# Side-chain changes in a minibinder against a CheW-like domain

The target was a CheW-like domain-containing protein from Cyanobacteriota.

Target sequence: MNQNSPPVGEKFLRFQLGEEGIALLPLNVIKQVMQVSVAEILTVPQMPACVLGIYNWRGEMLWMVDIGKFMGFPDLTTSVTDNVMAIAIQVQEQYLGIVVQQINDIELHDLNQINMPSLGLFSPEILPYLEGYLIGADKEVLMVLNGEAIAQAPLWQLNR

The starting design was a helical minibinder of 93 residues: MKEELLEKIKEYRELAKKYNKKEAIKKIFEFIKELIEELLEKFKNKEVEKLKKWFDKVYDLYFGKNVKMTKMSYQIIVETYANILEEIIEKNE

The two are predicted to dock like this:
Amino acid sequence: MNQNSPPVGEKFLRFQLGEEGIALLPLNVIKQVMQVSVAEILTVPQMPACVLGIYNWRGEMLWMVDIGKFMGFPDLTTSVTDNVMAIAIQVQEQYLGIVVQQINDIELHDLNQINMPSLGLFSPEILPYLEGYLIGADKEVLMVLNGEAIAQAPLWQLNR
Amino acid sequence: MKEELLEKIKEYRELAKKYNKKEAIKKIFEFIKELIEELLEKFKNKEVEKLKKWFDKVYDLYFGKNVKMTKMSYQIIVETYANILEEIIEKNE
């Protein structure tokens, strides 16, 4: 019987932010990956452009944020769509909808290999919202997102 | 008159700092509804009409469709309303 044990590590969902950003979220904070009709998102006035609005998710208000736009990645300009891809994540006792360009695959990564992010590699718009980064098999940079940092970002707390 | 409306915003902000149960949310939403109606009567203002339309949708989502309001949602919605209403009152006579 030739059966390999999986390597030590955690499962991550890989997804795209804009054209060039590649991001990861730990699978253990993800509650659902879903396609959502834009018409079902209730826009909220005076929120930053990255905040799409409120979605009725399982009888609960879920805030939907275009995470690529929030972090300063260019939009896909060819995308005129009635639907968006979203990742519902749990942050402590609350939920947040991460709207993304494209959902890729599930990957295993060793937590001990996550590198500390730096201004030399990441812009000030990105850096506060990273747990760190990894280097993929094809030498690509994989941004490990920090859901708590995103949920506590200033964009949710309007200035007076 | 303007001072009276701004005082109502202060009351609203104090009430809105609490998140505990559905009764508090209902009280906040009724306060907002009354204030928006008052502003519509006093000011013929496109911004107030737009705010009412948006508020009616949030109201229906919570009370009509029985969608649960999380702590995060409560805090954002309540602060957003306070800021918009205050701006409208400050800009209008």
């Amino acid at each position: 019987m030739n059966q390999n044990s999986p390597p030590v590590g955690e499962k991550f969902l890989r997804f795209q932010l804009g054209e060039e950003g590649i991001a990861l979220l730990p699978l253990n904070v993800i509650k659902q990956v879903m396609q959502v009709s834009v018409a079902e998102i209730l826009t909220v006035p005076q929120m930053p452009a990255c905040v799409l609005g409120i979605y009725n998710w399982r009888g609960e208000m879920l805030w939907m944020v275009d995470i690529g736009k929030f972090m300063g990645f260019p939009d896909l300009t060819t995308s005129v769509t009635d639907n968006v891809m979203a990742i519902a994540i749990q942050v402590q006792e609350q939920y947040l909808g991460i709207v993304v360009q494209q959902i890729n695959d599930i990957e295993l990564h060793d937590l001990n290999q996550i590198n500390m992010p730096s201004l030399g590699l990441f812009s000030p718009e990105i850096l506060p919202y990273l747990e760190g980064y990894l280097i993929g098999a094809d030498k690509e940079v994989l941004m490990v997102l920090n859901g708590e940092a995103i949920a506590q970002a200033p964009l949710w707390q309007l200035n007076r | 008159m303007k001072e009276e409306l701004l005082e109502k915003i202060k009351e609203y902000r104090e009430l809105a700092k609490k998140y505990n149960k559905k009764e508090a949310i209902k009280k906040i939403f009724e306060f907002i509804k009354e204030l928006i109606e008052e502003l519509l009567e006093k000011f013929k203002n496109k911004e107030v009409e737009k705010l009412k339309k948006w508020f009616d949708k949030v109201y229906d989502l919570y009370f009509g469709k029985n969608v649960k309001m999380t702590k995060m949602s409560y805090q954002i919605i309540v602060e957003t309303y306070a800021n918009i209403l205050e701006e409208i009152i400050e800009k209008n006579e």

The binder lay against the target with helix 3, helix 4 and the loop between them. Helix 3 met the target's Leu42 to Pro45 stretch, the loop ran along target Gly59 to Met61, and helix 4 reached from target Trp63 and Trp156 to Gln46. All structures and binding outcomes here were computed, not measured. Each variant was compared with the template, the best design up to that point.

## 1. Met72Phe and Glu79Lys

In binder helix 4, Met72 rested on target Trp156 and made a backbone hydrogen bond to Gln94, while Glu79 grazed target Leu158. The variant outperformed the starting design in silico and became the template.

Phe72 packed against the target's Trp63, Gln94 and Trp156, and Lys79 settled onto target Leu158. A ring plausibly suited the two tryptophans, though either change could have supplied the gain.

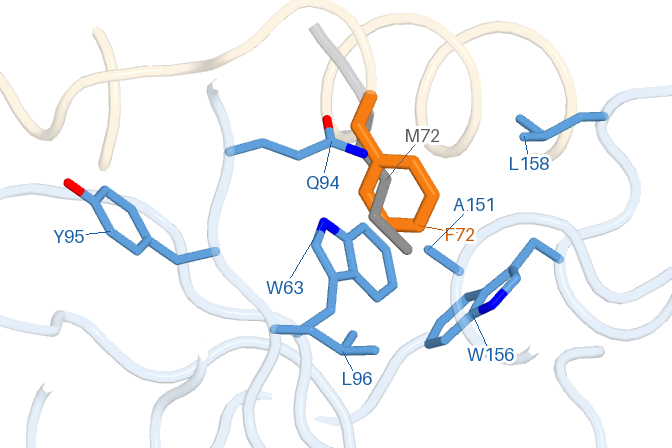
Met72Phe near target Trp63, Gln94 and Trp156, with the old side chain gray, the new one orange and target residues blue. Only one of the repeated predictions is pictured each time, with dashes for its possible hydrogen bonds; only those that persist from model to model count as bonds in the text.

## 2. Val67Lys and Met69Ser

In the binder's loop, Val67 touched target Asn56, Gly59, Glu60 and Met61, and Met69 also leaned on Met61. Replacing both was predicted to weaken binding greatly, and the template was kept.

The model could not place this variant reliably. Trading two nonpolar side chains for polar ones probably stripped the cover from target Met61.

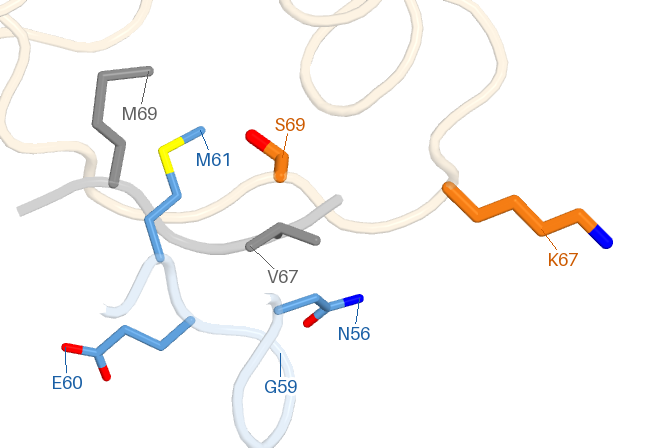
Val67Lys and Met69Ser laid onto the template's pose, beside target Asn56, Gly59, Glu60 and Met61.

## 3. Phe72Thr and Ile76Gly

Binder Phe72 and Ile76, a helical turn apart, shared the target's Trp63 and Trp156, with Ile76 also reaching Met47. The pair of changes was expected to hurt badly and was dropped.

No dependable binding pose emerged. The smaller residues likely left the tryptophans uncovered, and glycine may also have loosened the helix.

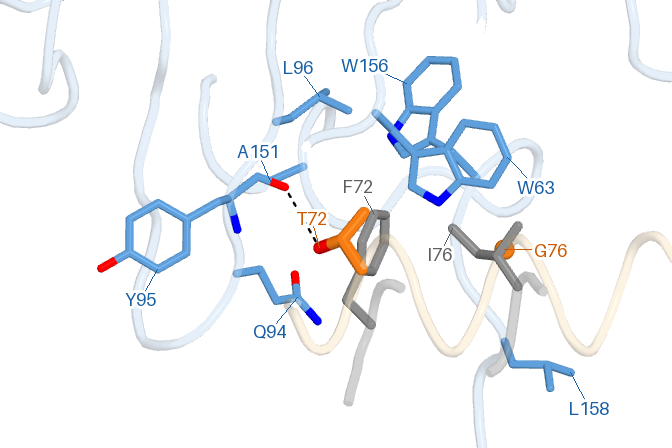
Phe72Thr and Ile76Gly near target Trp63, Trp156 and Leu158.

## 4. Glu87Lys

Glu87, late in binder helix 4, hydrogen-bonded to target Gln46. With lysine there, predicted binding was about the same, so glutamate stayed.

Lys87 only brushed Gln46, suggesting that the hydrogen bond was worth little.

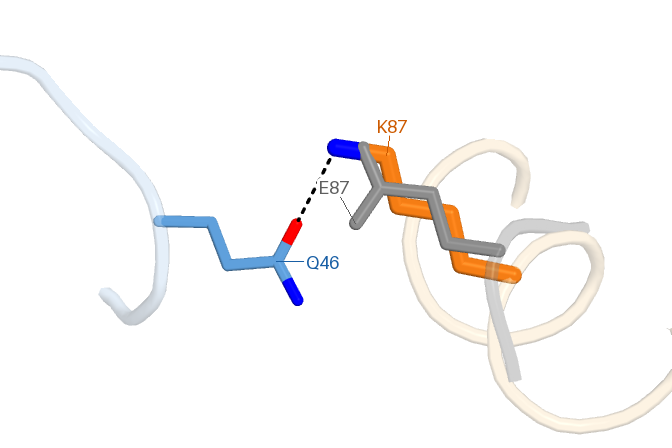
Glu87Lys beside target Gln46.

## 5. Trp54Phe

Trp54 in binder helix 3 lay on target Leu42, Val44 and Pro45 and hydrogen-bonded to the Thr43 backbone. The change was predicted to strengthen binding and was carried forward.

Phe54 kept all three packing partners without the hydrogen bond, while binder Leu61 lost touch with target Met61. The contacts did not explain the gain, but a smaller, wholly nonpolar ring may have fitted this patch more easily.

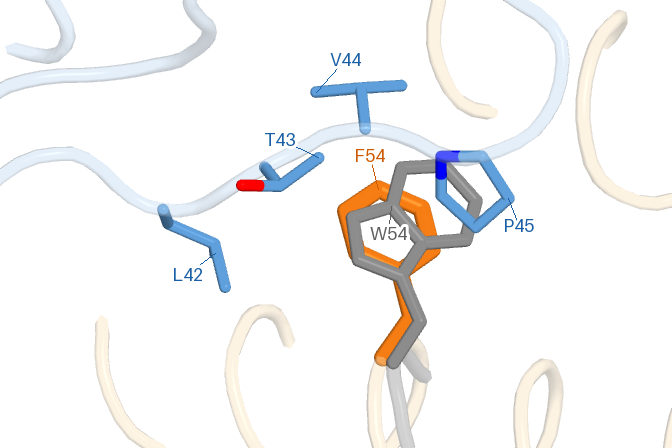
Trp54Phe against target Leu42, Thr43, Val44 and Pro45.

## 6. Lys68Tyr and Ser73Phe

Lys68 in the binder's loop made backbone-to-backbone hydrogen bonds with target Gly59 and Met61 and rested on Glu60. Ser73 in helix 4 hydrogen-bonded to target Trp63. This variant underperformed by a wide margin in silico and was set aside.

Tyr68 kept the backbone bonds but had no positive charge to offer Glu60. Phe73 traded its hydrogen bond for packing on target Ile54, Met61 and Trp63, while binder Ile76 and Ile77 lost target Met47 and Ile54, respectively. The ring may have crowded out its neighbours.

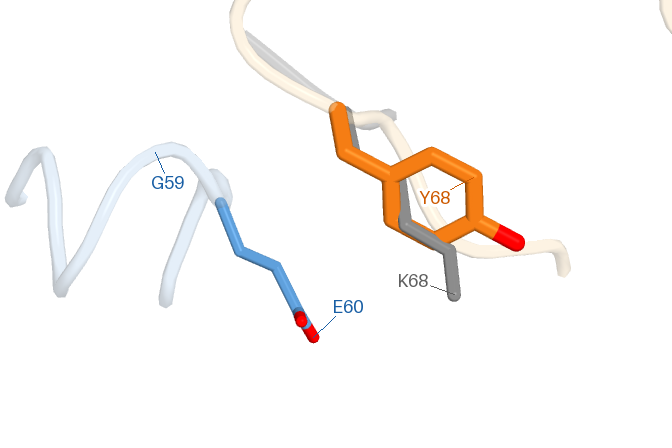
Lys68Tyr beside target Gly59 and Glu60.

## 7. Lys68Glu and Phe72Val

Binder Lys68 lay beside target Glu60, and Phe72 covered target Trp63, Gln94 and Trp156. Predicted binding weakened sharply, leaving the template in place.

Glu68 preserved the backbone bonds but put one acid next to another. Val72 made no lasting contact, and binder Ser73 and Lys79 stopped packing on target Trp63 and Leu158. Charge repulsion, lost aromatic packing or both could have been responsible.

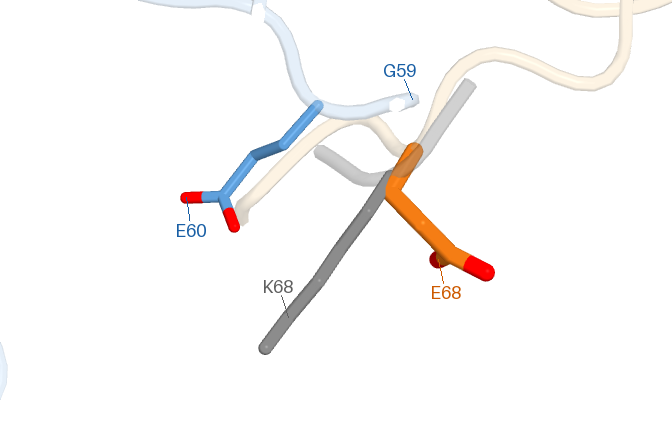
Lys68Glu beside target Gly59 and Glu60.

## 8. Thr80Val and Ile84Thr

In binder helix 4, Thr80 skimmed target Val44, Pro45, Met47 and Leu158, and Ile84 sat on target Pro45 and Gln46. Together the changes were expected to help, and both entered the template.

Val80 packed on Val44 and Pro45, and Thr84 kept only Gln46. Binder Phe54 gained target Ile54, while binder Lys79 and Asn83 formed hydrogen bonds involving the backbone at target Gln157 and Arg160, respectively. Swapping a hydroxyl for a methyl at 80 plausibly suited the nonpolar surface, though neither change was tested alone.

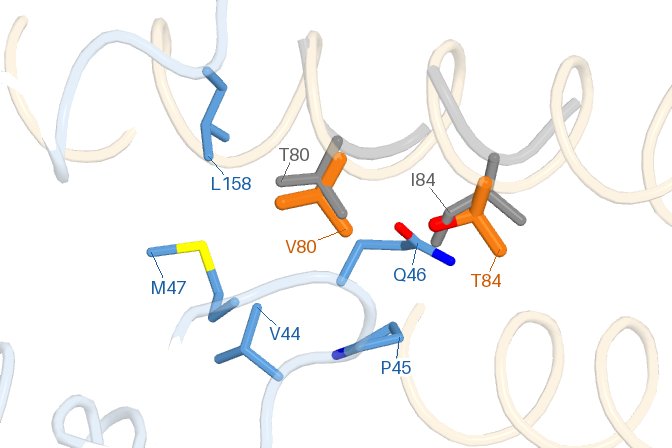
Thr80Val and Ile84Thr near target Val44, Pro45, Gln46, Met47 and Leu158.

## 9. Arg13Lys and Tyr62Leu

Arg13 in binder helix 1 stood near the like-charged target Arg160, and Tyr62 in helix 3 just reached target Met61. The variant underperformed in silico and was not kept.

Lys13 had no stable partner. Leu62 packed on Met61, as did binder Leu61 and Ile77, but binder Phe54, Val67 and Thr84 lost target Ile54, Asn56 and Gln46, respectively. Extra packing on Met61 apparently did not repay those losses.

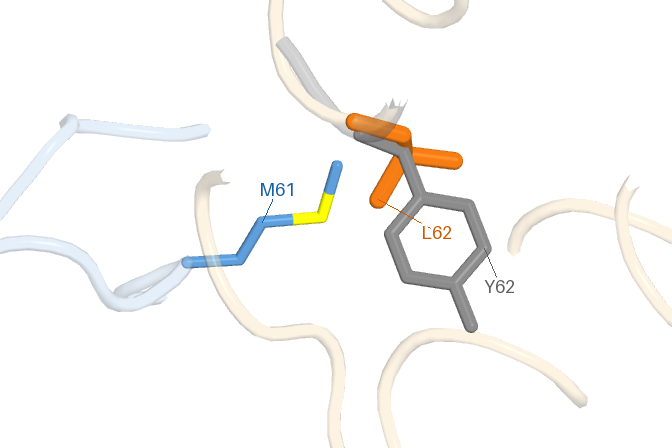
Tyr62Leu beside target Met61.

## 10. Arg13Gln and Leu51Val

Binder Arg13 faced target Arg160, and Leu51 in helix 3 lightly touched target Pro45. These changes were predicted to weaken binding, so the template stood.

Neither new residue held a target contact, and binder Phe54 lost target Ile54. Removing the like charge might have been expected to help, but any benefit was outweighed, perhaps because the shorter Val51 supported Phe54 less well.

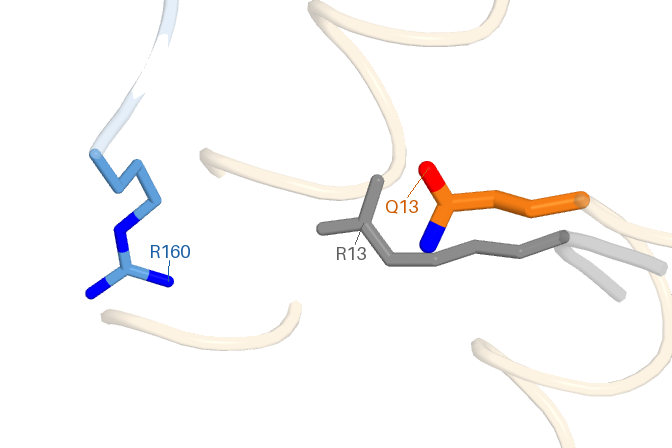
Arg13Gln near target Arg160.

## 11. Asn83Thr

Asn83 in binder helix 4 hydrogen-bonded to the target's Leu158 backbone and both packed and hydrogen-bonded with Arg160. Threonine performed about equally in silico and was not adopted.

Thr83 packed on target Gln46 and Arg160, and binder Val80 gained target Leu158. This may have offset the loss of Asn83's hydrogen bonds, binder Lys79's bond to target Gln157 and binder Phe54's contact with target Ile54.

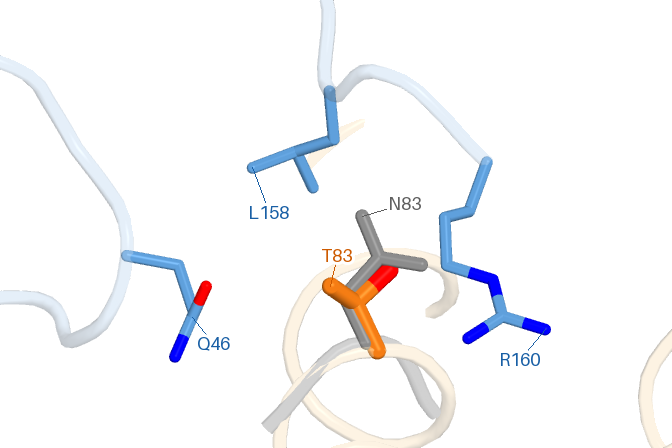
Asn83Thr among target Gln46, Leu158 and Arg160.

## 12. Lys42Ser and Met69Thr

Lys42 in binder helix 2 had no regular target contact, whereas Met69 in the loop lay on target Met61. The combination was expected to hurt and was discarded.

Neither Ser42 nor Thr69 engaged the target. Other binder residues closed onto Met61, but contacts with target Ile54, Asn56 and Gln46 disappeared. Losing the long nonpolar side chain at 69 was the likelier cause, consistent with variant 2.

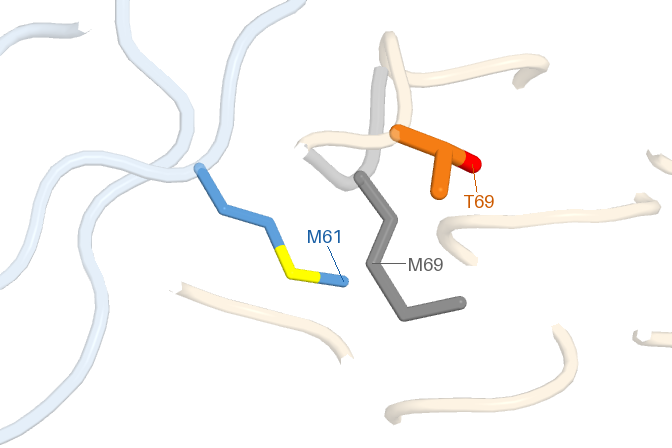
Met69Thr beside target Met61.

## 13. Lys50Glu

Lys50 in binder helix 3 had no persistent contact with the target. Reversing its charge was predicted to make little difference, and lysine was retained.

Glu50 also stayed clear of the target, which probably explained the indifference.

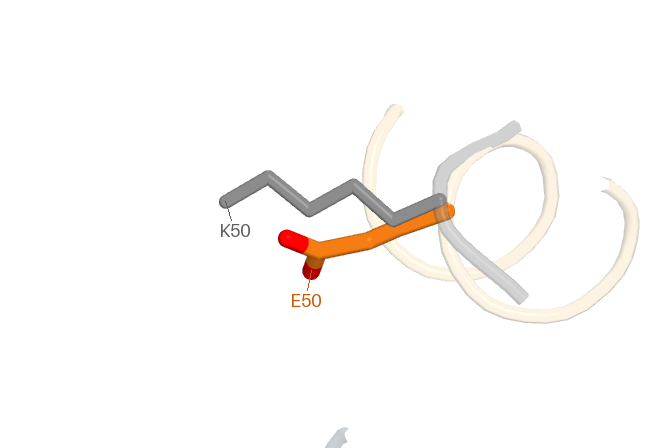
Lys50Glu, with no target residue close enough to be drawn.

## 14. Ser73Asp and Val80Leu

In binder helix 4, Ser73 hydrogen-bonded to target Trp63, and Val80 sat on target Val44 and Pro45. The variant roughly matched the template in silico without replacing it.

Asp73 hydrogen-bonded to target Trp63 and Gln94 and touched Met61, while Leu80 added target Gln46, Met47 and Leu158. Binder Val67, Ile76 and Ile77 meanwhile lost target Asn56, Met47 and Ile54, respectively, so gains and losses may have cancelled.

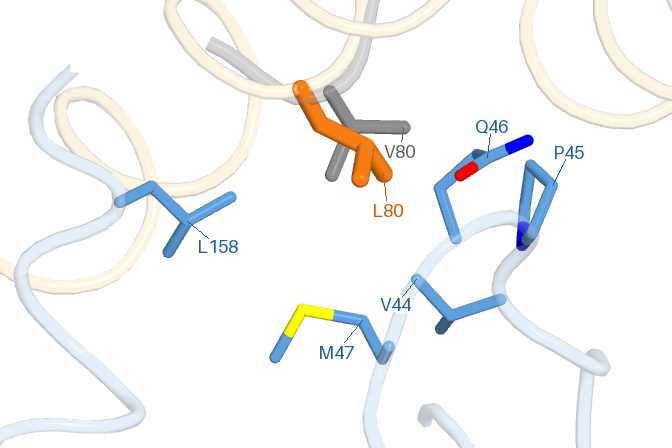
Val80Leu near target Val44, Pro45, Gln46, Met47 and Leu158.

## 15. Phe54Tyr

Phe54 in binder helix 3 covered target Leu42, Val44, Pro45 and Ile54. Adding a hydroxyl was predicted to weaken binding, and phenylalanine remained.

Tyr54 packed only on target Thr43 and Pro45, although binder Leu51 and Leu61 picked up contacts. The polar tip probably shifted the ring away from the nonpolar patch.

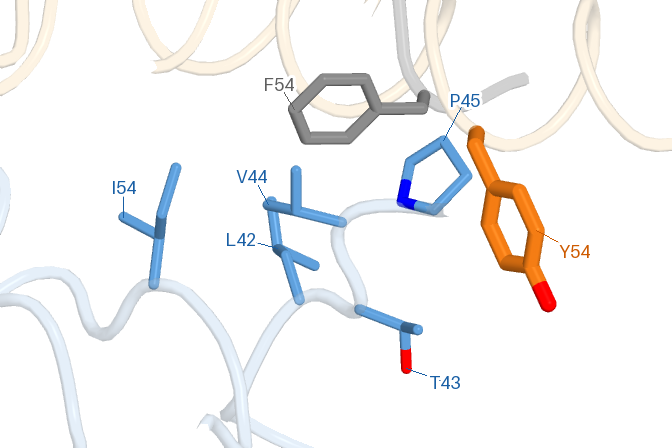
Phe54Tyr near target Leu42, Thr43, Val44, Pro45 and Ile54.

## The final design

Variant 8 was the best overall, carrying Trp54Phe, Met72Phe, Glu79Lys, Thr80Val and Ile84Thr. It far outperformed the starting design in silico, and its interface was predicted with confidence.

Final sequence: MKEELLEKIKEYRELAKKYNKKEAIKKIFEFIKELIEELLEKFKNKEVEKLKKFFDKVYDLYFGKNVKMTKFSYQIIVKVYANTLEEIIEKNE

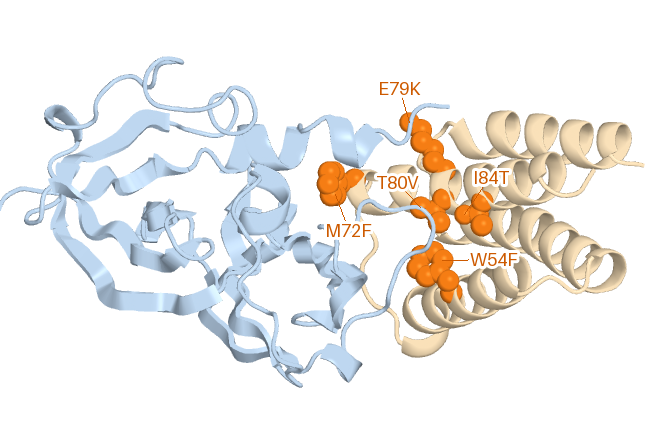
The whole final complex, with the target pale blue, the binder pale orange and side chains that differ from the start as orange spheres.

## What this target wants from a binder

The predictions favored nonpolar cover over three parts of the target. On the patch around target Val44 and Pro45, phenylalanine at binder position 54 did better than tryptophan or tyrosine, with valine or leucine workable at 80. Over target Trp63 and Trp156, the favored designs had Phe72 and Ile76. Around target Met61, they kept Val67 and Met69, with Lys68 pairing through its backbone and facing target Glu60.

Binder position 73 appeared to suit a small hydrogen-bonding residue next to target Trp63. Lys79 and Thr84 belonged to the favored set, though neither was isolated, while positions 50, 83 and 87 tolerated the substitutions tried.

The predictions argued against shrinking 72 or 76, placing polar residues at 67 or 69, removing the positive charge at 68, putting a bulky ring at 73, or replacing Arg13. These cautions all came from paired changes, so they were less certain than the preference for phenylalanine at 54.